User: What chemical problem does this site pose? The protein is a HicB family antitoxin of a type II toxin-antitoxin system from Chloroflexota, possibly just one domain of it.

Target: MNVDDYLQRPYTRILESDETGGWSARVLELEGCFSGGDTPDEANRNLSEAMSLWIEFQLEHGYEIPEPIDPATRWDEEDAPAARREAAPAA

Starting nanobody: QVQLQESGGGLVQAGGSLRLSCAASGNLSSFIAVGWYRQAPGKEREFVAGIVRGTGAHYADSVKGRFTISRDNAKNTVYLQMNSLKPEDTAVYYCAVGKIGVSLFTPPMDYWGQGTQVTVSS

Co-folded model of the target and the binder:
Amino acid sequence: MNVDDYLQRPYTRILESDETGGWSARVLELEGCFSGGDTPDEANRNLSEAMSLWIEFQLEHGYEIPEPIDPATRWDEEDAPAARREAAPAA
Amino acid sequence: QVQLQESGGGLVQAGGSLRLSCAASGNLSSFIAVGWYRQAPGKEREFVAGIVRGTGAHYADSVKGRFTISRDNAKNTVYLQMNSLKPEDTAVYYCAVGKIGVSLFTPPMDYWGQGTQVTVSS
Repeated sequence: MNVDDYLQRPYTRILESDETGGWSARVLELEGCFSGGDTPDEANRNLSEAMSLWIEFQLEHGYEIPEPIDPATRWDEEDAPAARREAAPAA
Repeated sequence: QVQLQESGGGLVQAGGSLRLSCAASGNLSSFIAVGWYRQAPGKEREFVAGIVRGTGAHYADSVKGRFTISRDNAKNTVYLQMNSLKPEDTAVYYCAVGKIGVSLFTPPMDYWGQGTQVTVSS
């Protein structure tokens, strides 16, 4: 997989505003992958750049890249309606 | 826009200490990383120390145990405490900030200071 392939995978992004009015973003699965911005859109765009650098460094050094946490697993941990759960597995 | 101004450089004897300061003008709330770099005559600029929000302080191997980076958010200022200075620490020291933080090191920085000279005599 190349960097672009990793960027399309379902990694979890966390965006937060701080008390000074700026925005920070991080990738849940990728420890040490952070960005900032004046707006959430800027922080998110910068996060994609941070991810590219993070992944490129790992690939260049042969280091492991964590897998995304499965969003479906998070749904199973929430109070999802039983009918939707049953229908989803039949697909 | 952000402007950075370093201070605290000077001439010091080997084994001595200096504390560098980096005062920021403007809003730093959008930046995730702040660091110190240095450039000796005839050499490329090299990383010295940095703080990435959420991961803490990071150091080049050549300065670990001797240098300490810290930040005073109330004063909008970053410090580099340099102890046990050696002649090879002689360089112009630059402060920089960036909107990209990677704990593996040294993403492109967005703004740089003008630099402060540190000279360590033997």

Reply: The surface combines glycine-rich strands and loops with helices, and mixes acidic and hydrophobic side chains. A binder has to pay for stripping water from exposed backbone and carboxylates while also fitting the nonpolar parts. All structures and outcomes here are computed, with each effect resting on how a modelled interface is rated, and none is measured. Numbering is sequential along each chain, without an antibody scheme.

User: What does G101→L in the nanobody's CDR3 do?

Reply: It ranks better and becomes the incumbent, the design to beat. The start has no reliable predicted placement, whereas L101 rests against target F34 and forms a backbone-to-backbone hydrogen bond with it. Leucine plausibly supplies nonpolar surface for the ring and restrains a loop that glycine leaves flexible.

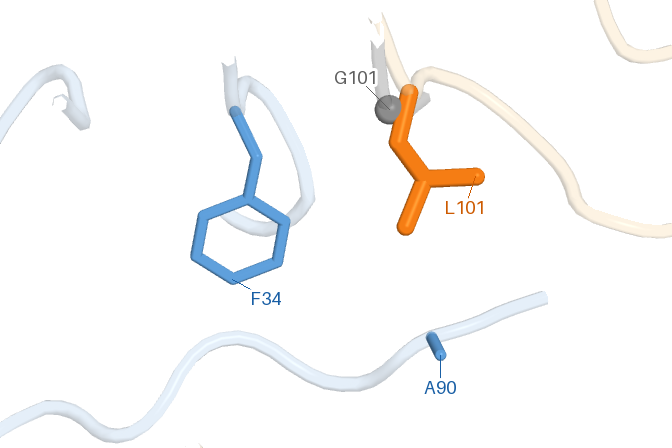
G101→L near target F34, with the old side chain in gray, the new one in orange and target residues in blue. Each close-up shows one of several predicted models, with close polar atoms joined by dashes; the text goes by what most predictions agree on, which may be fewer bonds.

User: What about V52→I + S103→R, in CDR2 and CDR3?

Reply: This mutant ranks higher, and both changes carry forward. Neither old residue has a lasting contact. Now I52 reaches target F34, while R103 lies against target F57 and hydrogen-bonds to Q58. The binder shifts, giving up S30's hydrogen bond to target D38 and R53's contact with target G22. Longer reach may help at either position, but the credit cannot be divided.

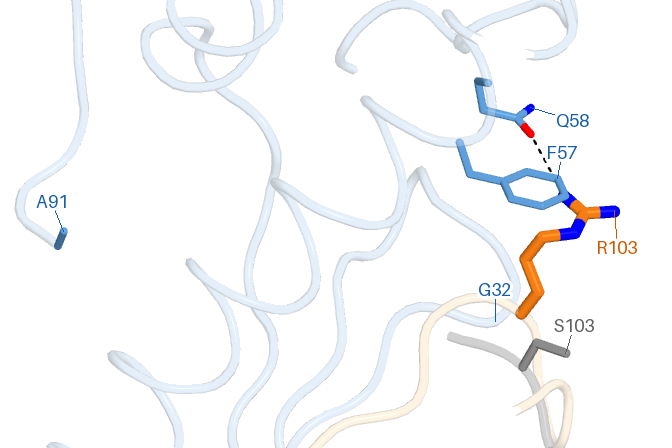
S103→R with target G32, F57 and Q58.

User: And R53→Y in CDR2?

Reply: It ranks far worse. R53 forms a salt bridge with target D18, hydrogen-bonds to T20 and leans on S24. Tyrosine keeps the S24 contact and hydrogen-bonds to target E16 instead, but a neutral ring apparently cannot replace the charge pair.

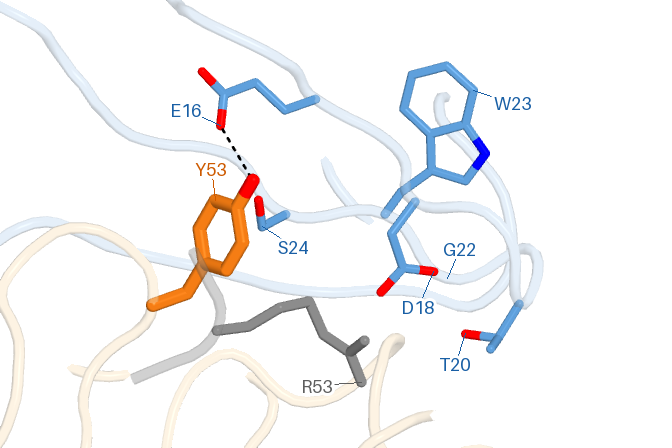
R53→Y with target E16, D18, T20 and S24.

User: How does N27→D + I100→F + R103→G + L104→F fare?

Reply: It is expected to be a much weaker binder, and no placement is trustworthy. In the incumbent, CDR3's I100 fits against target N46, E49 and A50, R103 holds target F57 and Q58, and L104 grazes target G32; N27 in CDR1 has no regular partner. Crowding the helix or removing the arginine could be responsible, but neither is isolated.

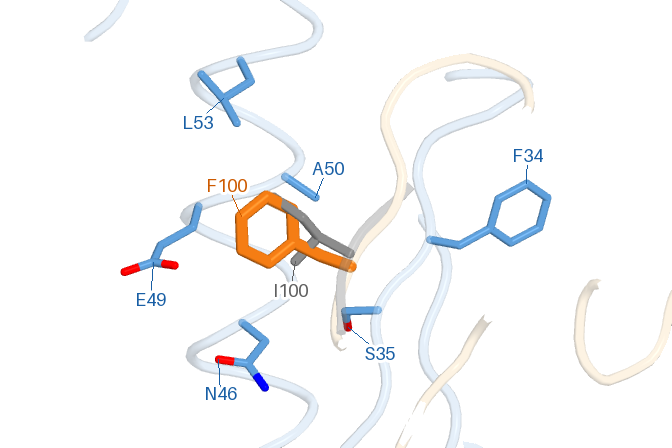
I100→F with target F34, N46, E49 and A50.

User: What happens with N27→S + S30→T + K99→W + R103→Y?

Reply: The mutant ranks much lower, with an uncertain binding mode. Besides R103, it replaces two residues that pair with the target's backbone: CDR1's S30 at target G37, and CDR3's K99 at target G36. Tryptophan also cannot make K99's salt bridge to target E42, one possible cause among several.

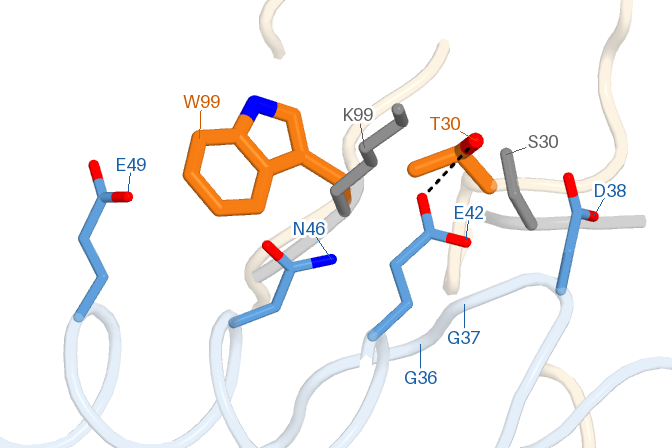
K99→W + S30→T with target G36, G37, D38 and E42.

User: Does I32→V in CDR1 matter?

Reply: It ranks about level, so the incumbent stays. Valine still covers target F34 and S35 and lets go only of S24, suggesting that isoleucine's extra carbon adds little.

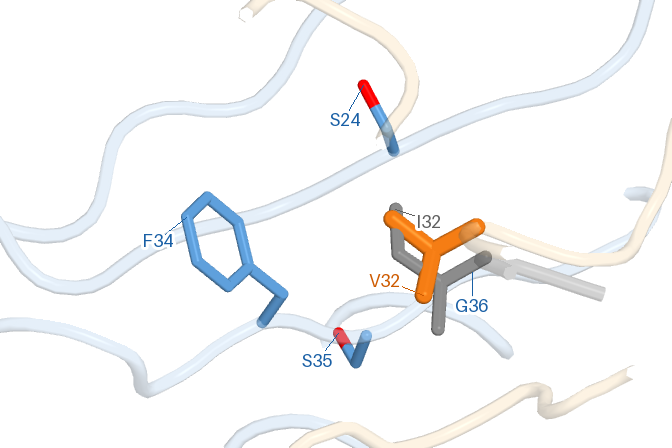
I32→V with target S24, F34 and S35.

User: What about R53→P + L104→I?

Reply: That ranks worse. Neither new residue keeps a contact, so R53's links to target D18, T20 and S24 disappear along with L104's light touch on target G32. Target D38 gains a hydrogen bond from binder S30 and a salt bridge from K99, evidently too little to compensate. Losing the arginine is the likelier cause, though it is not separated here.

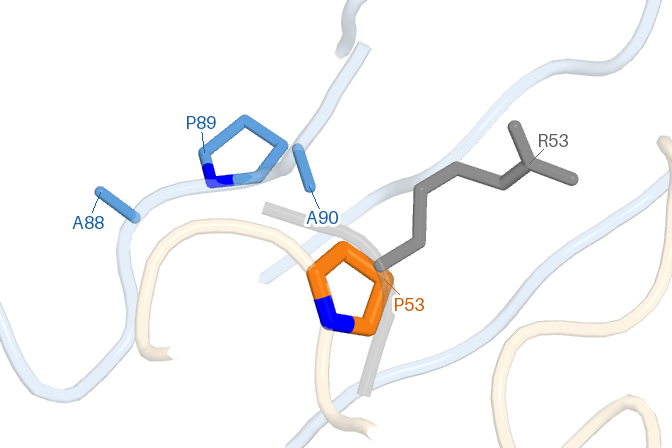
R53→P, with the old binder overlaid on the new pose, near target A88, P89 and A90.

User: And L104→G?

Reply: The prediction is a weaker binder. A glancing contact with target G32 becomes one with F57, and the nanobody moves. Binder R103 gains a salt bridge to target E31 and binder I32 reaches target G36, but S30 loses its hold on target G37 and D38. The cost may come from that rearrangement, since leucine itself touches so little.

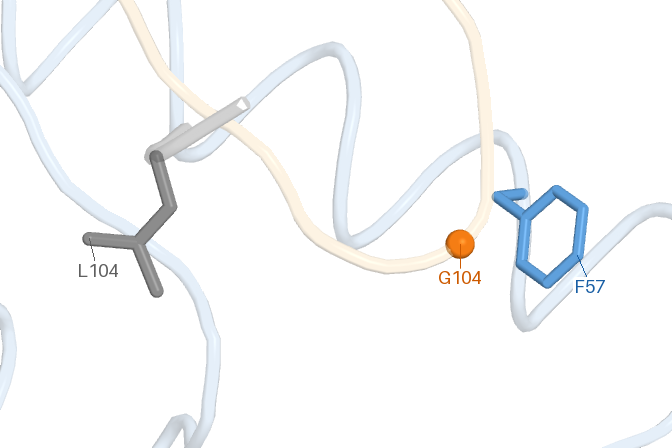
L104→G, with the old binder overlaid on the new pose, near target F57.

User: What does N27→D do alone?

Reply: The ranking is essentially unchanged, and the change is not kept. N27 has no regular partner, while aspartate puts a negative charge near target D38. Binder L104 also gains a backbone hydrogen bond to target G32, so any repulsion may be mild or offset.

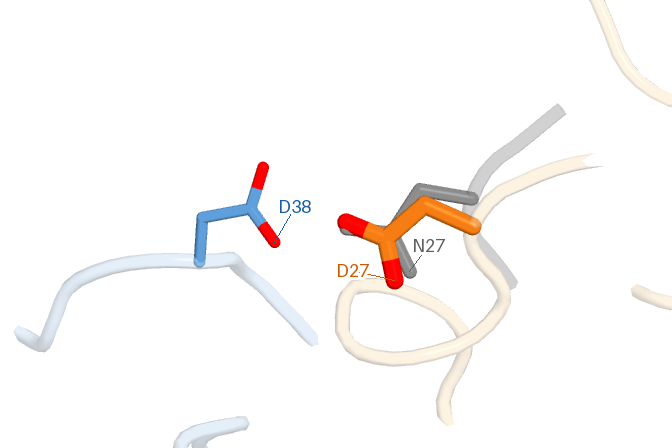
N27→D beside target D38.

User: How about I32→V + R103→A?

Reply: This pair ranks lower. V32 again covers target F34 and S35. A103 settles on target G32 with a backbone hydrogen bond, abandoning F57 and Q58. Since I32→V alone is neutral, the loss probably reflects alanine's inability to reach that helix.

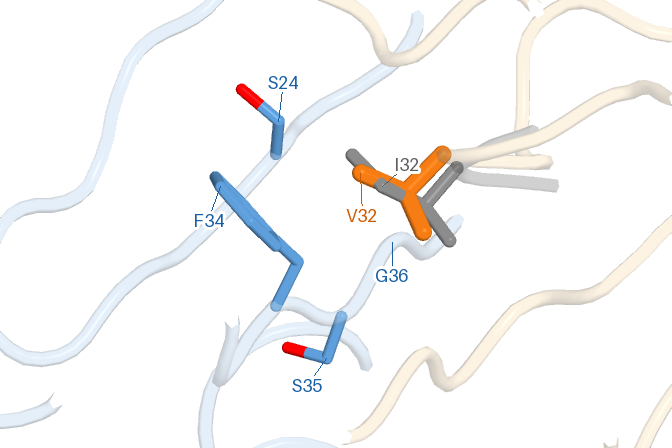
I32→V with target F34, S35 and G36.

User: What comes of S29→T + S30→M + I32→Y + L101→I?

Reply: A far weaker binder is expected, with no dependable pose. In the incumbent, S29 skims the target around T20 and G37, S30 pairs with target G37, and I32 and L101 both touch target F34. Added bulk or branching might obstruct this close approach to the strands, though no single change can be blamed.

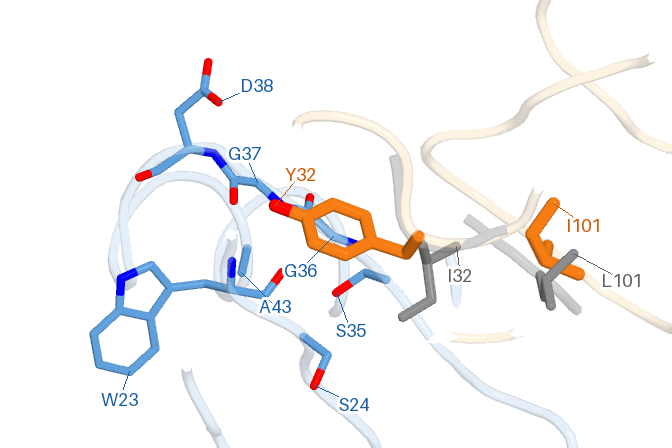
I32→Y + L101→I, overlaid on the incumbent's pose, near target S24, S35, G36 and G37.

User: And K99→N?

Reply: It ranks worse. Asparagine keeps the backbone hydrogen bond to target G36 and rests against it, but the salt bridge to target E42 goes. Binder S30 also comes away from target G37 and D38. Backbone pairing alone seems insufficient without lysine's reach and charge.

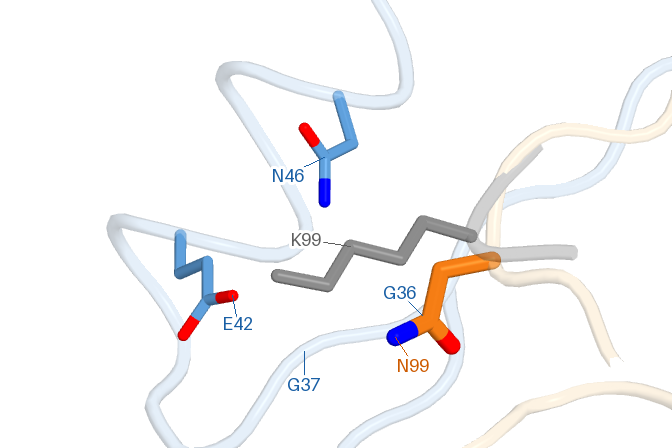
K99→N with target G36, G37 and E42.

User: What about S29→P + I32→V + H58→E + G98→S?

Reply: This mutant ranks far higher and takes over as incumbent with all four changes. P29 sits against target T20, which serine only brushes, and V32 retains target F34 and S35. Binder E58 in CDR2 and S98 in CDR3, like their predecessors, make no consistent contact.

Binder N27 and S30 gain hydrogen bonds to target D38, R53 switches its hydrogen bond from target T20 to the G21 backbone, and R103 loses its bond to target Q58. Proline may stiffen CDR1 in a useful shape, but its share is unknown.

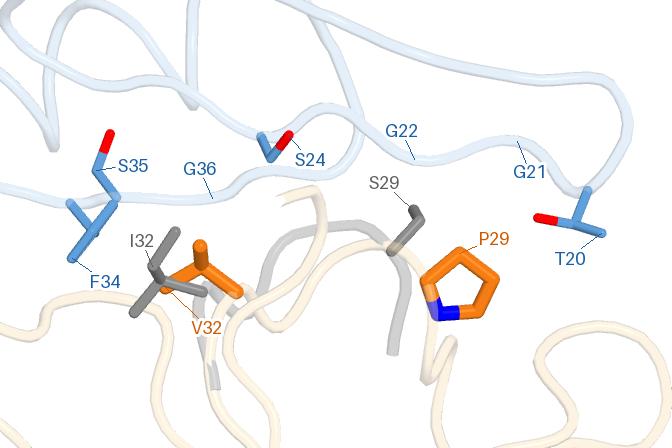
I32→V + S29→P, with the old binder overlaid on the new pose, near target T20, F34 and S35.

User: What does L104→G do in this background?

Reply: Here it ranks better, and it is kept. Neither leucine nor glycine has a steady partner, although binder K99 gains contact with target G37. The contacts do little to explain the reversal; the effect evidently depends on the rest of the binder.

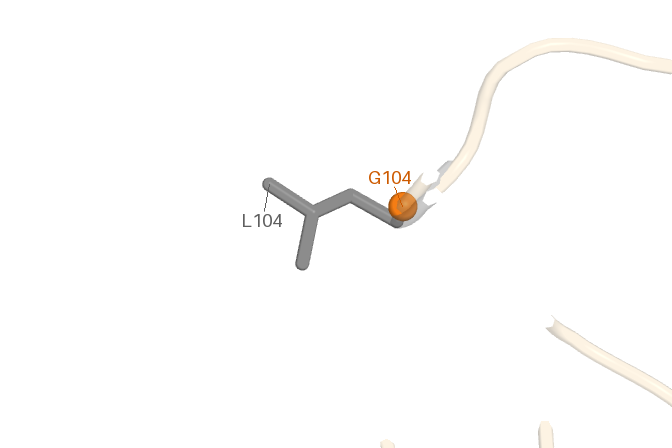
L104→G, with no target residue close enough to be drawn.

User: How does R53→S + I100→H + L101→F + R103→K do?

Reply: It ranks much worse, and the complex cannot be placed with confidence. Serine cannot make R53's salt bridge to target D18. The other changes alter I100 against the target's N46, E49 and A50, L101 at target F34, and R103 on target F57, so the causes are entangled.

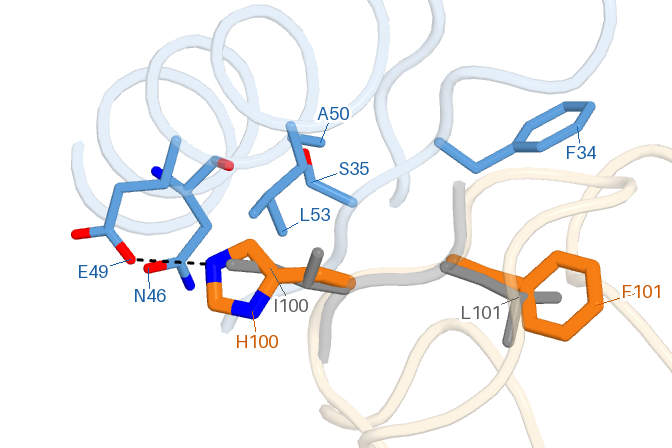
I100→H + L101→F with target F34, N46, E49 and A50.

User: And K99→Y?

Reply: It is expected to bind far more weakly. In this incumbent, K99 forms salt bridges with target D38 and E42. Tyrosine loses them while keeping the backbone bond to target G36 and contact with G37. Binder S30 gains a hydrogen bond to the target's G37 backbone, and framework N73 loses one to target T20. As with asparagine, the missing positive charge is the likely problem.

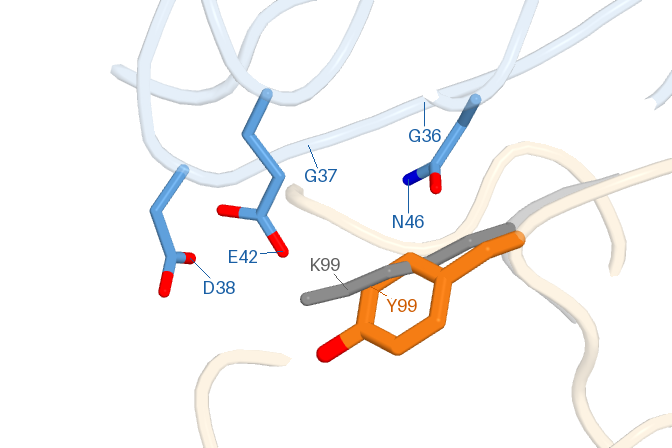
K99→Y with target G36, D38 and E42.

User: What about R53→H?

Reply: The mutant ranks far lower. Histidine touches target D18 and S24 and hydrogen-bonds to D18, but the salt bridge and the bond to the target's G21 backbone are gone. Binder K99 also stops resting on target G36 and G37. Shorter and mostly uncharged, histidine seems a poor substitute for arginine.

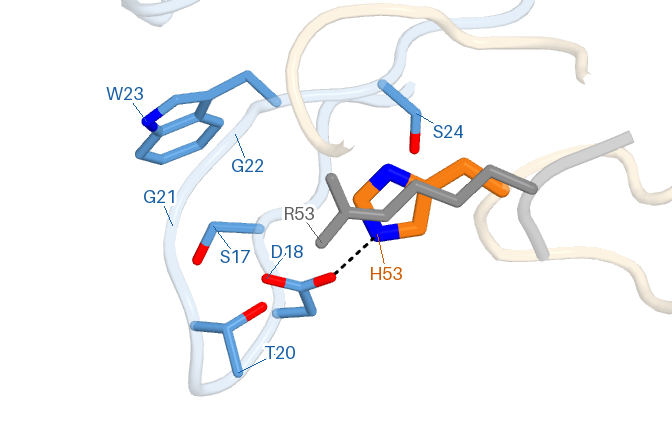
R53→H with target D18, G21 and S24.

User: What does I52→R do?

Reply: It ranks far worse. I52 lies against target F34, whereas arginine finds no stable partner and the pose moves. Binder R53 loses target G21 and S24, and V102 loses target L53, while R103 picks up target E31 and G32. A long, charged side chain probably suits this nonpolar contact badly.

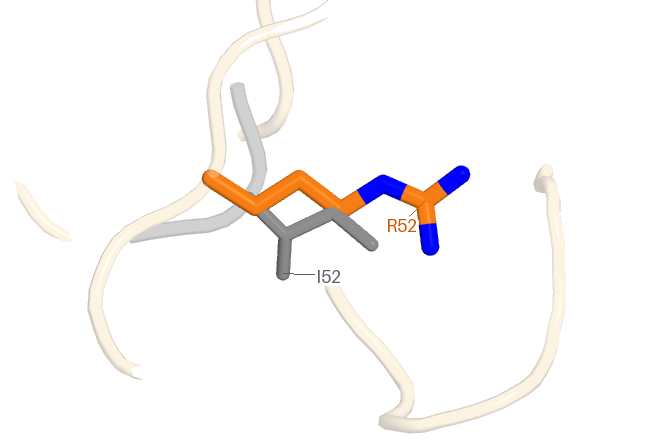
I52→R, with the old binder overlaid on the new pose and no target residue close enough to be drawn.

User: And N27→D + V32→T + I52→L + R53→N?

Reply: This is predicted to be a much weaker binder. D27 drops the hydrogen bond to target D38, T32 leaves target F34 for a bond to the G36 backbone, and L52 keeps target F34. N53 merely brushes the target around D18, without a salt bridge.

The pose shifts: binder V102 and G104 gain hydrogen bonds to target W54 and G32, respectively, but P29 loses target T20 and S30 its pairing with target G37. The result fits the other R53 replacements without isolating that change.

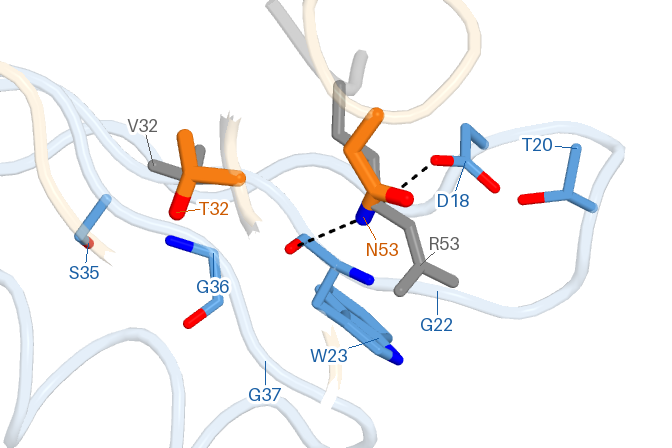
R53→N + V32→T, with the old binder overlaid on the new pose, near target D18, S35 and G36.

User: Which design is best overall?

Reply: The one carrying S29→P + I32→V + V52→I + H58→E + G98→S + G101→L + S103→R + L104→G. It ranks far better than the start, and its predicted interface is confident.

Final nanobody: QVQLQESGGGLVQAGGSLRLSCAASGNLPSFVAVGWYRQAPGKEREFVAGIIRGTGAEYADSVKGRFTISRDNAKNTVYLQMNSLKPEDTAVYYCAVSKILVRGFTPPMDYWGQGTQVTVSS

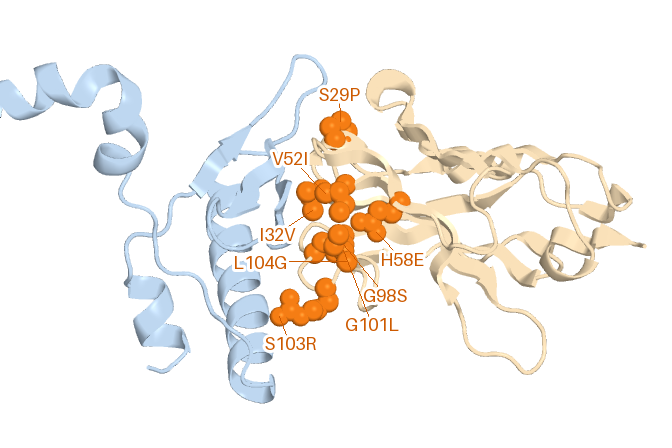
The whole final complex, with the target pale blue, the binder pale orange and side chains that differ from the start as orange spheres.

User: So what does this target want from a binder?

Reply: The predictions favor long, positive side chains facing its acids: binder R53 at target D18, and K99 at target D38 and E42. They also favor backbone pairing along the target's strand, with binder L101 at F34, K99 at G36 and S30 at G37.

Around these, the preferred design uses aliphatic residues. Binder V32 (isoleucine does about as well) and I52 cover target F34, I100 meets target N46, E49 and A50, and V102 meets target A50, L53 and W54. Binder R103 reaches target F57, P29 and N73 meet target T20, and N27 hydrogen-bonds to target D38. Several of these are never tested alone, and glycine's benefit at binder position 104 depends on context.

The predictions argue against neutral replacements for R53 or K99, even ones that keep hydrogen bonds, and against arginine at binder position 52. Less firmly, they discourage shortening R103 or adding bulk where the binder lies close to the target's strands.